Target, chorismate mutase from Spirochaetales bacterium: MESRVVAIRGAIQIAEDSCTAIGEATGRLFHAICMANTLLEEEMISIMFSLTPDLKSMNPATALRRNYPSIMVPLFCTQEAVIEGMLPRTIRVIIHCYSTREEIKHIYLDGAATLRRDLENNYS
Starting binder, an antibody heavy-chain and light-chain variable pair: VH: QVHLVQSGAEVKEPGSSVTVSCKASGGSFRTSYVSWVRQAPGQGLEWMGGIIIIFGSTTSAQRFQGRVTFTADESTTTVYMDLSSLRSDDTAVYYCARLELELLGNYVIPLLASLESWGQGTLVTVSS VL: EIVMTQSPATLSLSSGERATLSCRASRSLLFQLAWYQQKPGQAPRLLIYDISKRATGFSARFAGSGSGTEFTLTISSLQSEDSAIYYCQQFLVGRPSTFGQGTKVEIK

Residues are numbered sequentially along each chain. The site on the target combines a helical stretch (Phe30 to Met35, and Glu41 to Glu43), a strand (Ile107 to Leu109) and nearby loops that include Thr38, Leu40 and Tyr68 to Ile71. It is largely greasy, with acidic residues at Glu41, Glu42 and Glu43 and basic ones at Arg101 and Lys105. In the starting model, the third heavy-chain loop lies against the strand and helix, while the light chain covers the helix and loops. Every effect below rests on how a structure prediction model scores the interface; the structures are computed too, and nothing here has been measured. Each step tests its swaps on the baseline, meaning the best design so far.

Is binding better after light-chain phenylalanine 31 to leucine, or not? Phe31 sits in the first light-chain loop and packs against target His31, Cys34, Met35 and Tyr68.

Not better: predicted binding is far worse, and the baseline stands. The model no longer places the binder reliably, so there are no new contacts to read. Leucine is greasy too but has no aromatic ring, which may be what this pocket misses.

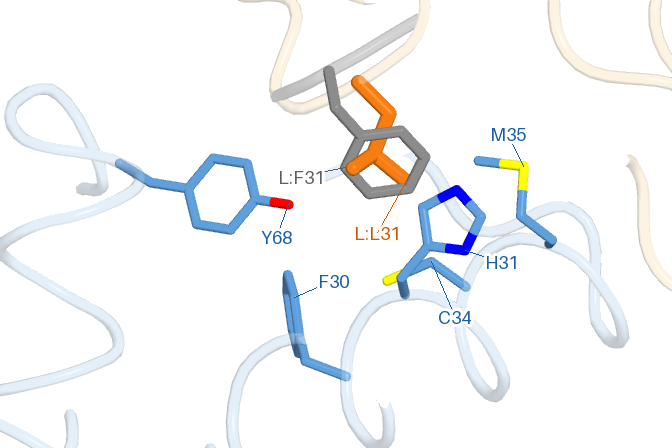
Light-chain phenylalanine 31 to leucine, with the old side chain in gray, the new one in orange and target residues, including His31, Cys34, Met35 and Tyr68, in blue. Dashes in these pictures mark polar contacts in a single prediction; the text counts only contacts that most of the models share.

Indicate whether heavy-chain leucine 104 to glutamine, together with light-chain valine 93 to serine, raises, lowers or preserves binding to the target. Leu104, in the third heavy-chain loop, packs on target Leu109; Val93, in the third light-chain loop, only grazes Thr38.

The pair raises predicted binding, and both swaps join the baseline. Gln104 now makes slight contact with target Leu109 and Arg116, and Ser93 still grazes Thr38. These contacts are no richer than before, so they don't explain the gain, nor do they show which swap matters.

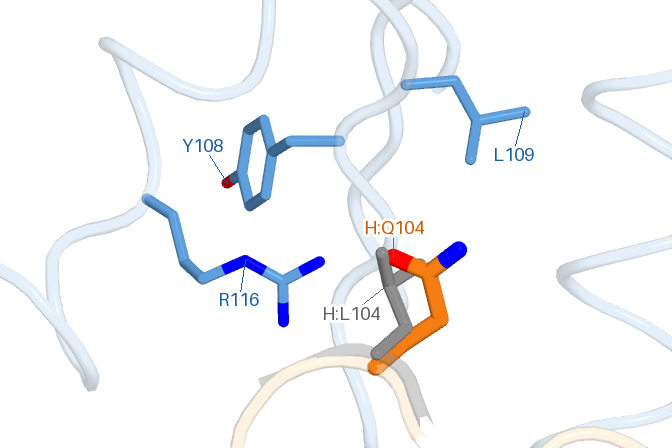
Heavy-chain leucine 104 to glutamine, near target Tyr108, Leu109 and Arg116.

I wonder if you could help me understand the effect of three joint swaps on how well the binder recognises the target: heavy-chain glycine 105 to serine, heavy-chain isoleucine 109 to valine and light-chain serine 28 to glycine. Gly105 has no steady contact, Ile109 packs on target Ala32 and Ala36, and Ser28 lightly touches Glu41.

Recognition suffers in the prediction, and the baseline is kept. Val109 still packs on Ala32 but not on Ala36, Gly28 loses its touch on Glu41, and Ser105 finds no partner. Valine's smaller side chain may fill less space beside the alanines, though the three swaps can't be separated.

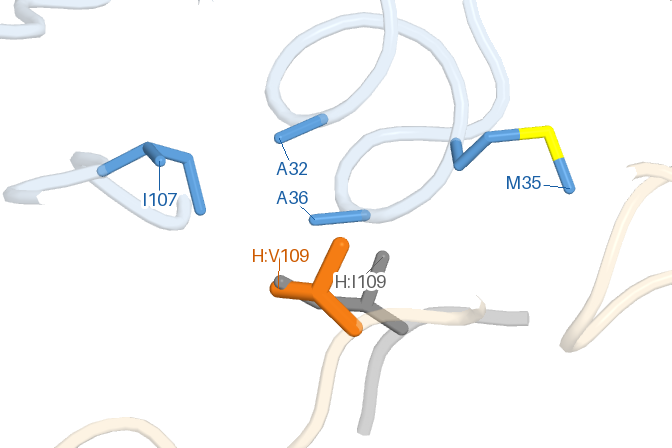
Heavy-chain isoleucine 109 to valine, with target Ala32, Met35, Ala36 and Ile107.

Describe how the heavy-chain isoleucine 109 to arginine variant binds the target compared with the baseline. Ile109 again starts out packed on target Ala32 and Ala36.

It is predicted to bind more weakly, so the baseline keeps its isoleucine. Arg109 makes only glancing contact with Ala32, Ile107 and Leu109, and heavy-chain Ala113 loses its packing on Met35. A long, charged side chain is probably a poor match for such a greasy patch.

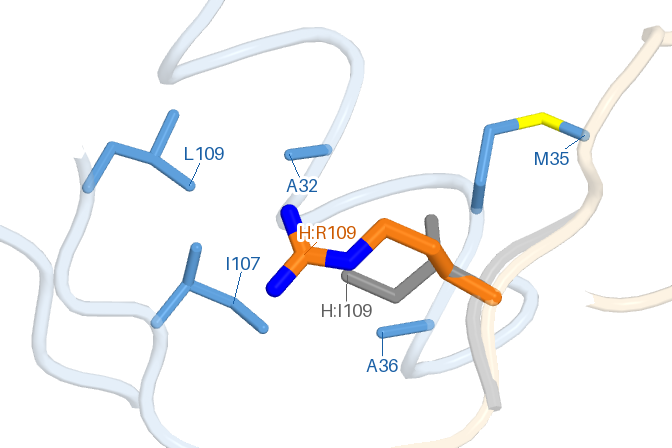
Heavy-chain isoleucine 109 to arginine, with target Ala32, Met35, Ala36, Ile107 and Leu109.

Would light-chain phenylalanine 31 to threonine strengthen how the binder grips the target? The phenylalanine still packs on target His31, Cys34, Met35 and Tyr68.

No, it weakens the predicted grip by a wide margin, and the swap is dropped. The model again loses a dependable placement. Threonine is smaller and more polar than phenylalanine, so it likely fills this greasy site poorly.

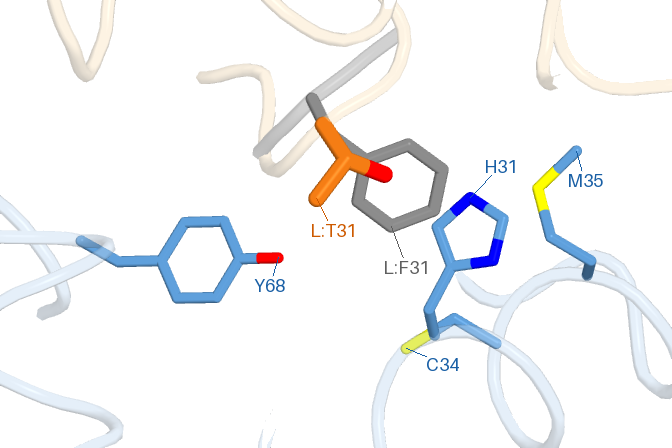
Light-chain phenylalanine 31 to threonine, with target His31, Cys34, Met35 and Tyr68.

Is binding better after light-chain leucine 30 to isoleucine, or not? Leu30, next to Phe31 in the first light-chain loop, packs on target Phe30 and Glu41.

Not better; predicted binding is about the same, and the baseline keeps leucine. Ile30 packs on Phe30, Glu41 and also Tyr68, while the backbone of heavy-chain Gln104 gains a hydrogen bond to target Arg116 and heavy-chain Tyr107 packs on that same arginine. Leucine and isoleucine are alike in size and greasiness, which may be why little changes.

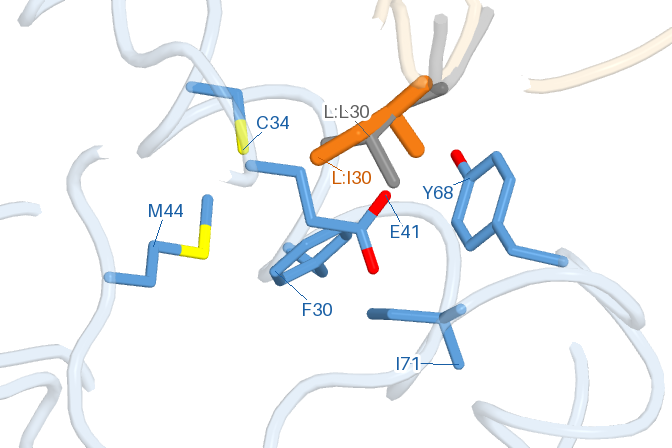
Light-chain leucine 30 to isoleucine, with target residues including Phe30, Glu41, Tyr68 and Ile71.

Indicate whether heavy-chain proline 110 to glycine raises, lowers or preserves binding to the target. Pro110, in the third heavy-chain loop, packs on target Met35.

It raises predicted binding, and Gly110 enters the baseline. Glycine itself only brushes target His31 and Met35, but its neighbors do more: the Gln104 side chain hydrogen-bonds to the backbone of Tyr108, Val108 pairs backbone to backbone with Ala36, and Leu111 packs on Met35. Heavy-chain Ala113 loses its packing on Met35, and light-chain Gly68 its hydrogen bond to Ser70. Glycine is more flexible than proline, which may let the loop settle better.

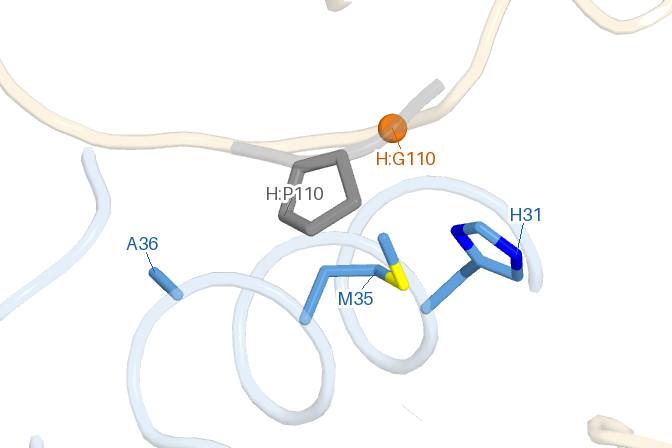
Heavy-chain proline 110 to glycine, with target His31, Met35 and Ala36.

I wonder if you could help me understand the effect of heavy-chain glutamine 104 to leucine, light-chain leucine 30 to lysine and light-chain arginine 95 to glycine, made together, on how well the binder recognises the target. Gln104 hydrogen-bonds to the backbone of Tyr108; Leu30 packs on Phe30, Glu41 and Tyr68; Arg95 forms a salt bridge with Glu43, hydrogen-bonds to the backbone of Thr38 and packs on Thr38 and Leu40, though it also lies near the like-charged Arg101.

Recognition suffers badly in the prediction, and none of the three is kept. No trustworthy placement remains. Glycine cannot replace arginine's charge opposite Glu43, a plausible part of the loss, but the step doesn't isolate it.

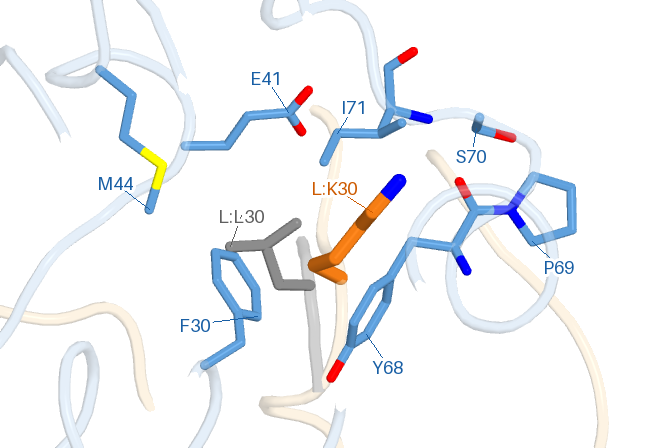
Light-chain leucine 30 to lysine, with the variant laid onto the earlier design's pose, near target residues including Phe30, Glu41 and Tyr68.

Describe how the variant with light-chain leucine 30 to valine and light-chain phenylalanine 31 to isoleucine binds the target compared with the baseline. Leu30 packs on target Phe30, Glu41 and Tyr68; Phe31 packs on His31, Cys34, Met35 and Tyr68.

It is expected to bind more weakly, and the baseline is unchanged. Yet Val30 keeps its partners and adds Leu40, Ile31 keeps all of Phe31's, and light-chain Ser28, Gln32 and Ser67 gain contacts with Glu41, Met35 and Ser70. The contact list therefore doesn't explain the loss; the missing aromatic ring is one possibility.

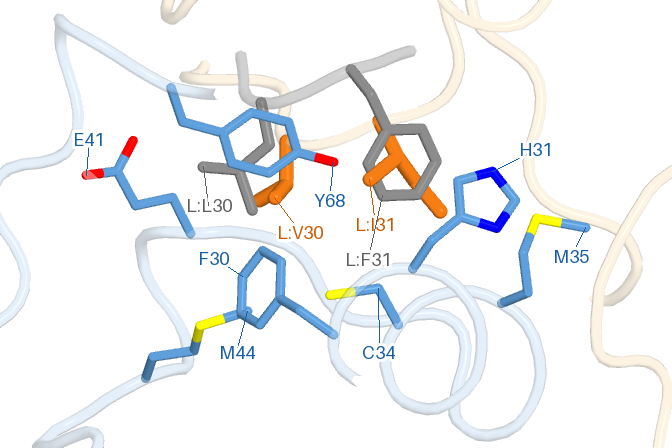
Light-chain leucine 30 to valine and phenylalanine 31 to isoleucine, with target residues including Phe30, His31, Met35, Glu41 and Tyr68.

Would heavy-chain tyrosine 107 to tryptophan, paired with heavy-chain isoleucine 109 to tryptophan, strengthen how the binder grips the target? Tyr107 packs on target Lys105 and Ile107, and Ile109 on Ala32.

No, the predicted grip is far weaker, and both swaps are discarded. The binder shifts on the target: Trp107 keeps only Ile107, Trp109 packs on Ala36, and the contacts of Gln104, Val108 and Leu111 with Tyr108, Ala36 and Met35 disappear. Two bulkier side chains may simply be too large for this loop's fit.

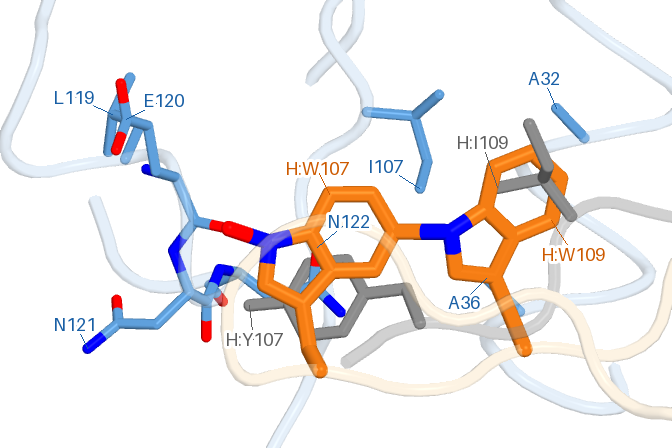
Heavy-chain tyrosine 107 and isoleucine 109, both to tryptophan, with target residues including Ala32, Ala36, Ile107 and Asn122.

Is binding better after heavy-chain valine 108 to isoleucine, light-chain leucine 30 to tryptophan and light-chain phenylalanine 31 to asparagine, or not? Val108 pairs through its backbone with target Ala36, Leu30 packs on Phe30, Glu41 and Tyr68, and Phe31 fills its usual place by His31, Cys34, Met35 and Tyr68.

Not; the prediction is far worse, and the baseline remains. The model offers no reliable placement. Polar asparagine is an unlikely substitute for phenylalanine among greasy neighbors, though the other two swaps may contribute.

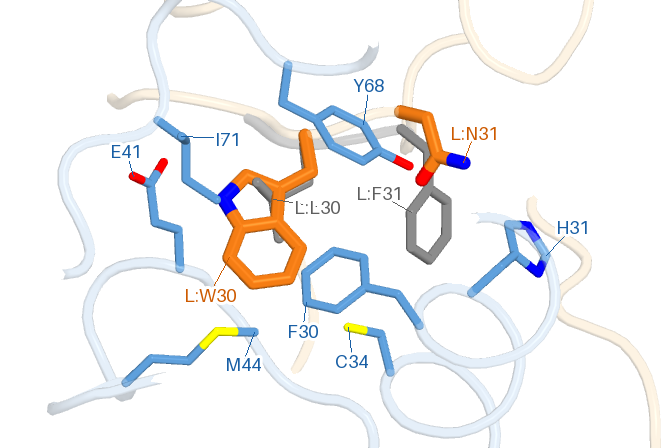
Light-chain leucine 30 to tryptophan and phenylalanine 31 to asparagine, with the variant laid onto the earlier design's pose, near target residues including Phe30, His31, Cys34, Glu41 and Tyr68.

Indicate whether heavy-chain valine 108 to glutamate, glycine 110 to leucine and leucine 111 to aspartate, all in the same heavy-chain loop, together raise, lower or preserve binding to the target. Val108 holds Ala36 backbone to backbone, Gly110 brushes His31 and Met35, and Leu111 packs on Met35.

They lower it greatly in the prediction, and all three are rejected. The binder shifts, leaving Glu108 near the target's like-charged Asp110 and residues 110 and 111 without steady contacts. Gln104, Tyr107 and light-chain Ser28 also lose their contacts with Tyr108, Lys105 and Glu41. Introducing two acidic side chains probably hurts, but the trio hides each one's share.

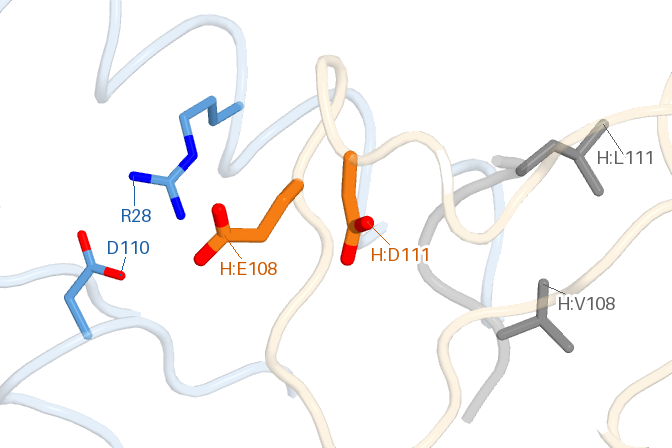
Heavy-chain valine 108 to glutamate and leucine 111 to aspartate, with the old binder laid onto the new pose, near target Arg28 and Asp110.

I wonder if you could help me understand the effect of heavy-chain isoleucine 109 to valine with light-chain leucine 30 to valine on how well the binder recognises the target. Ile109 packs on target Ala32; Leu30 packs on Phe30, Glu41 and Tyr68.

Recognition suffers, according to the prediction, and neither swap is adopted. Val109 touches Ala32 and Ile107, Val30 keeps all its partners, and light-chain Ser67 gains a hydrogen bond to the backbone of Ser70. The listed contacts don't account for the loss, although both new side chains are smaller and may fill the interface less fully.

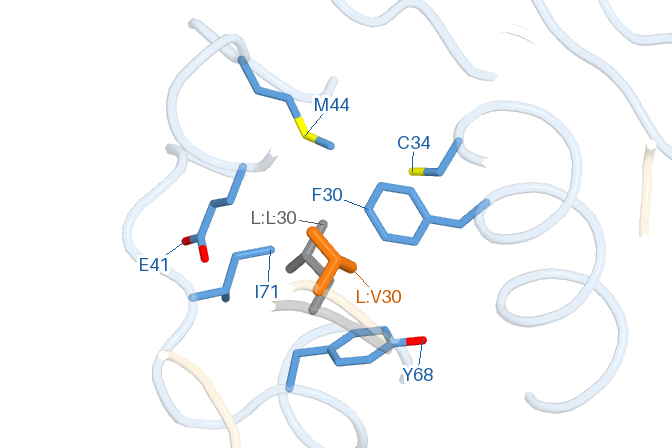
Light-chain leucine 30 to valine, with target residues including Phe30, Glu41, Tyr68 and Ile71.

Describe how the variant carrying heavy-chain tyrosine 107 to threonine, light-chain phenylalanine 31 to tyrosine and light-chain aspartate 50 to serine binds the target compared with the baseline. Tyr107 packs on Lys105 and Ile107, Phe31 on His31, Cys34, Met35 and Tyr68, and Asp50, in the second light-chain loop, hydrogen-bonds to His31.

It is modelled as binding far more weakly, and the baseline carries on unaltered. No dependable placement emerges. Threonine lacks the ring that Tyr107 lays on the strand, which may matter, but nothing here separates the three.

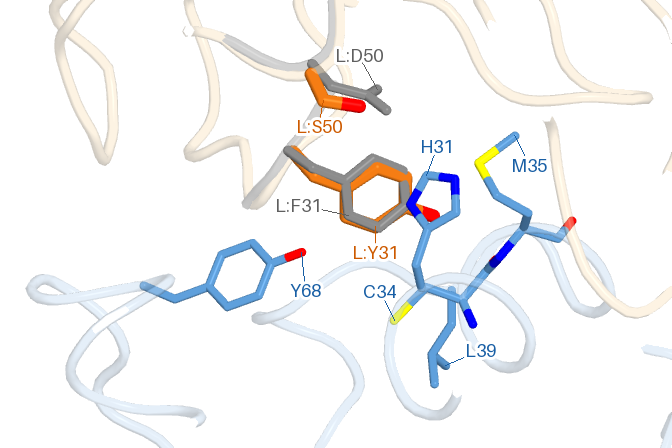
Light-chain phenylalanine 31 to tyrosine and aspartate 50 to serine, with target residues including His31, Cys34, Met35 and Tyr68.

Would light-chain phenylalanine 31 to methionine, aspartate 50 to tyrosine and leucine 92 to isoleucine, made together, strengthen how the binder grips the target? Phe31 packs on His31, Cys34, Met35 and Tyr68, Asp50 hydrogen-bonds to His31, and Leu92, in the third light-chain loop, packs on Met35 and Thr38.

No, the predicted grip is far weaker, and the swaps go no further. The binder shifts, Met31 keeps only Cys34, and Tyr50 and Ile92 have no steady partners. Methionine is greasy but not aromatic, a possible factor within an inseparable trio.

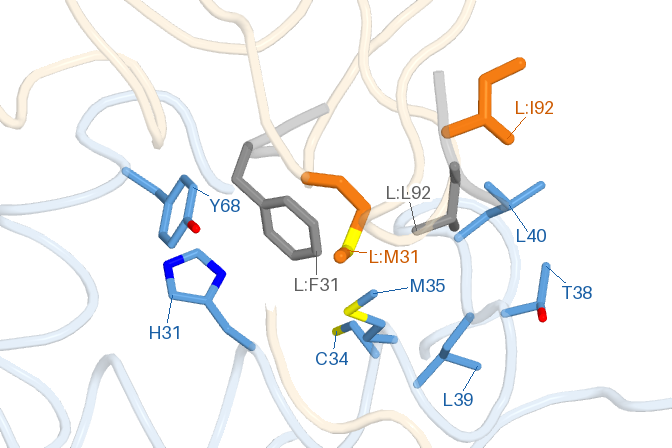
Light-chain phenylalanine 31 to methionine and leucine 92 to isoleucine, with target residues including His31, Cys34, Met35, Thr38 and Tyr68.

Is binding better after heavy-chain valine 108 to isoleucine and light-chain leucine 92 to phenylalanine, or not? Val108 makes its backbone pairing with target Ala36; Leu92 packs on Met35 and Thr38.

Not; it's far worse by prediction, and the baseline holds. Ile108 nevertheless keeps the backbone pairing, and Phe92 packs on Cys34 as well as Met35 and Thr38. The contacts don't explain the drop; the added bulk may strain a close fit.

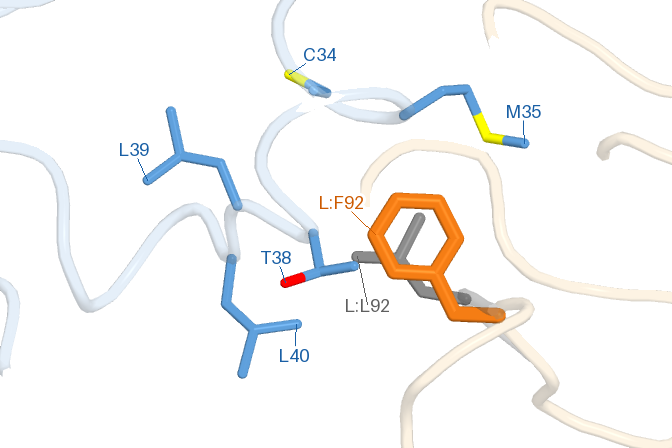
Light-chain leucine 92 to phenylalanine, with target Cys34, Met35, Thr38, Leu39 and Leu40.

Indicate whether heavy-chain isoleucine 53 to proline, light-chain aspartate 50 to glutamine and light-chain serine 93 to valine together raise, lower or preserve binding to the target. Ile53, in the second heavy-chain loop, has no steady contact; Asp50 hydrogen-bonds to His31; Ser93 grazes Met35 and Thr38.

They raise predicted binding, and all three enter the baseline. Gln50 keeps the hydrogen bond to His31 and packs on it too, Pro53 still touches nothing steadily, and Val93, the starting residue restored, grazes the same pair. Light-chain Arg95 stops packing on Thr38. Glutamine's longer side chain may help at His31, but credit can't be assigned.

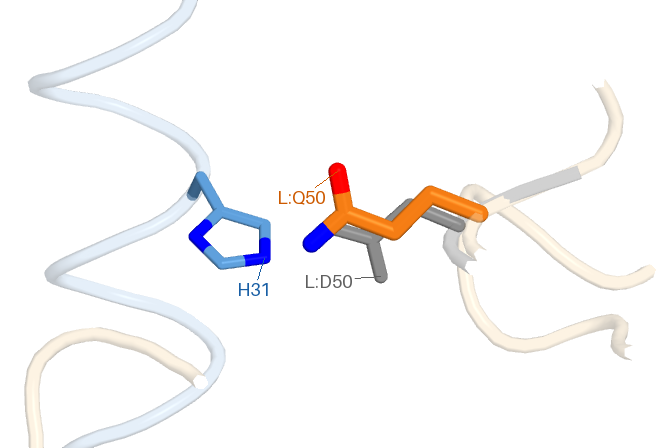
Light-chain aspartate 50 to glutamine, beside target His31.

The best design overall, carrying these last three swaps along with Gln104 and Gly110: VH: QVHLVQSGAEVKEPGSSVTVSCKASGGSFRTSYVSWVRQAPGQGLEWMGGIIPIFGSTTSAQRFQGRVTFTADESTTTVYMDLSSLRSDDTAVYYCARLELELQGNYVIGLLASLESWGQGTLVTVSS VL: EIVMTQSPATLSLSSGERATLSCRASRSLLFQLAWYQQKPGQAPRLLIYQISKRATGFSARFAGSGSGTEFTLTISSLQSEDSAIYYCQQFLVGRPSTFGQGTKVEIK

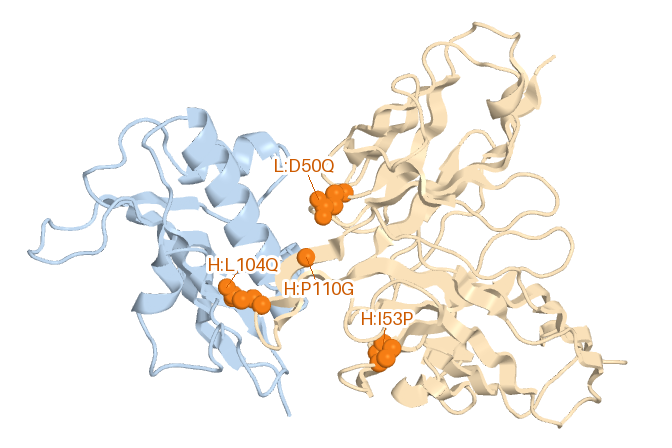
The whole final complex, with the target in pale blue, the binder in pale orange and the side chains that differ from the start as orange spheres.

This design is predicted to bind far better than the starting one. What, then, does this target want from a binder? At light-chain position 31, the predictions favor phenylalanine against His31, Cys34, Met35 and Tyr68: leucine and threonine each fail badly alone, and no combination replacing it succeeds. Even tyrosine fails, though in company, so a ring alone may not be enough. Beside it, position 30 wants a mid-sized greasy side chain; leucine and isoleucine score alike, while valine, lysine and tryptophan appear only in losing combinations.

On the heavy chain, position 109 favors isoleucine near Ala32. Arginine is worse alone, and valine and tryptophan are worse in combinations. Position 110 favors glycine over proline, and leucine there fails only as part of a trio. Tyr107, Val108 and Leu111 are best left alone on present evidence, though their replacements were never tested singly. Gln104 looks useful for its hydrogen bond to the backbone of Tyr108, but it arrived with another swap.

Around the edges, the predictions favor polar or charged partners: light-chain Arg95 for Glu43, Arg27 for Glu42, Ser28 for Glu41 and Gln50 for His31. Arg27 was never varied, and the others changed only in company. Leu92 also seems worth keeping, with the same caution, while position 93 appears to tolerate serine or valine. Above all, avoid putting charge or excess bulk into the greasy center, and don't trust a full list of contacts alone: several variants keep theirs and still lose ground.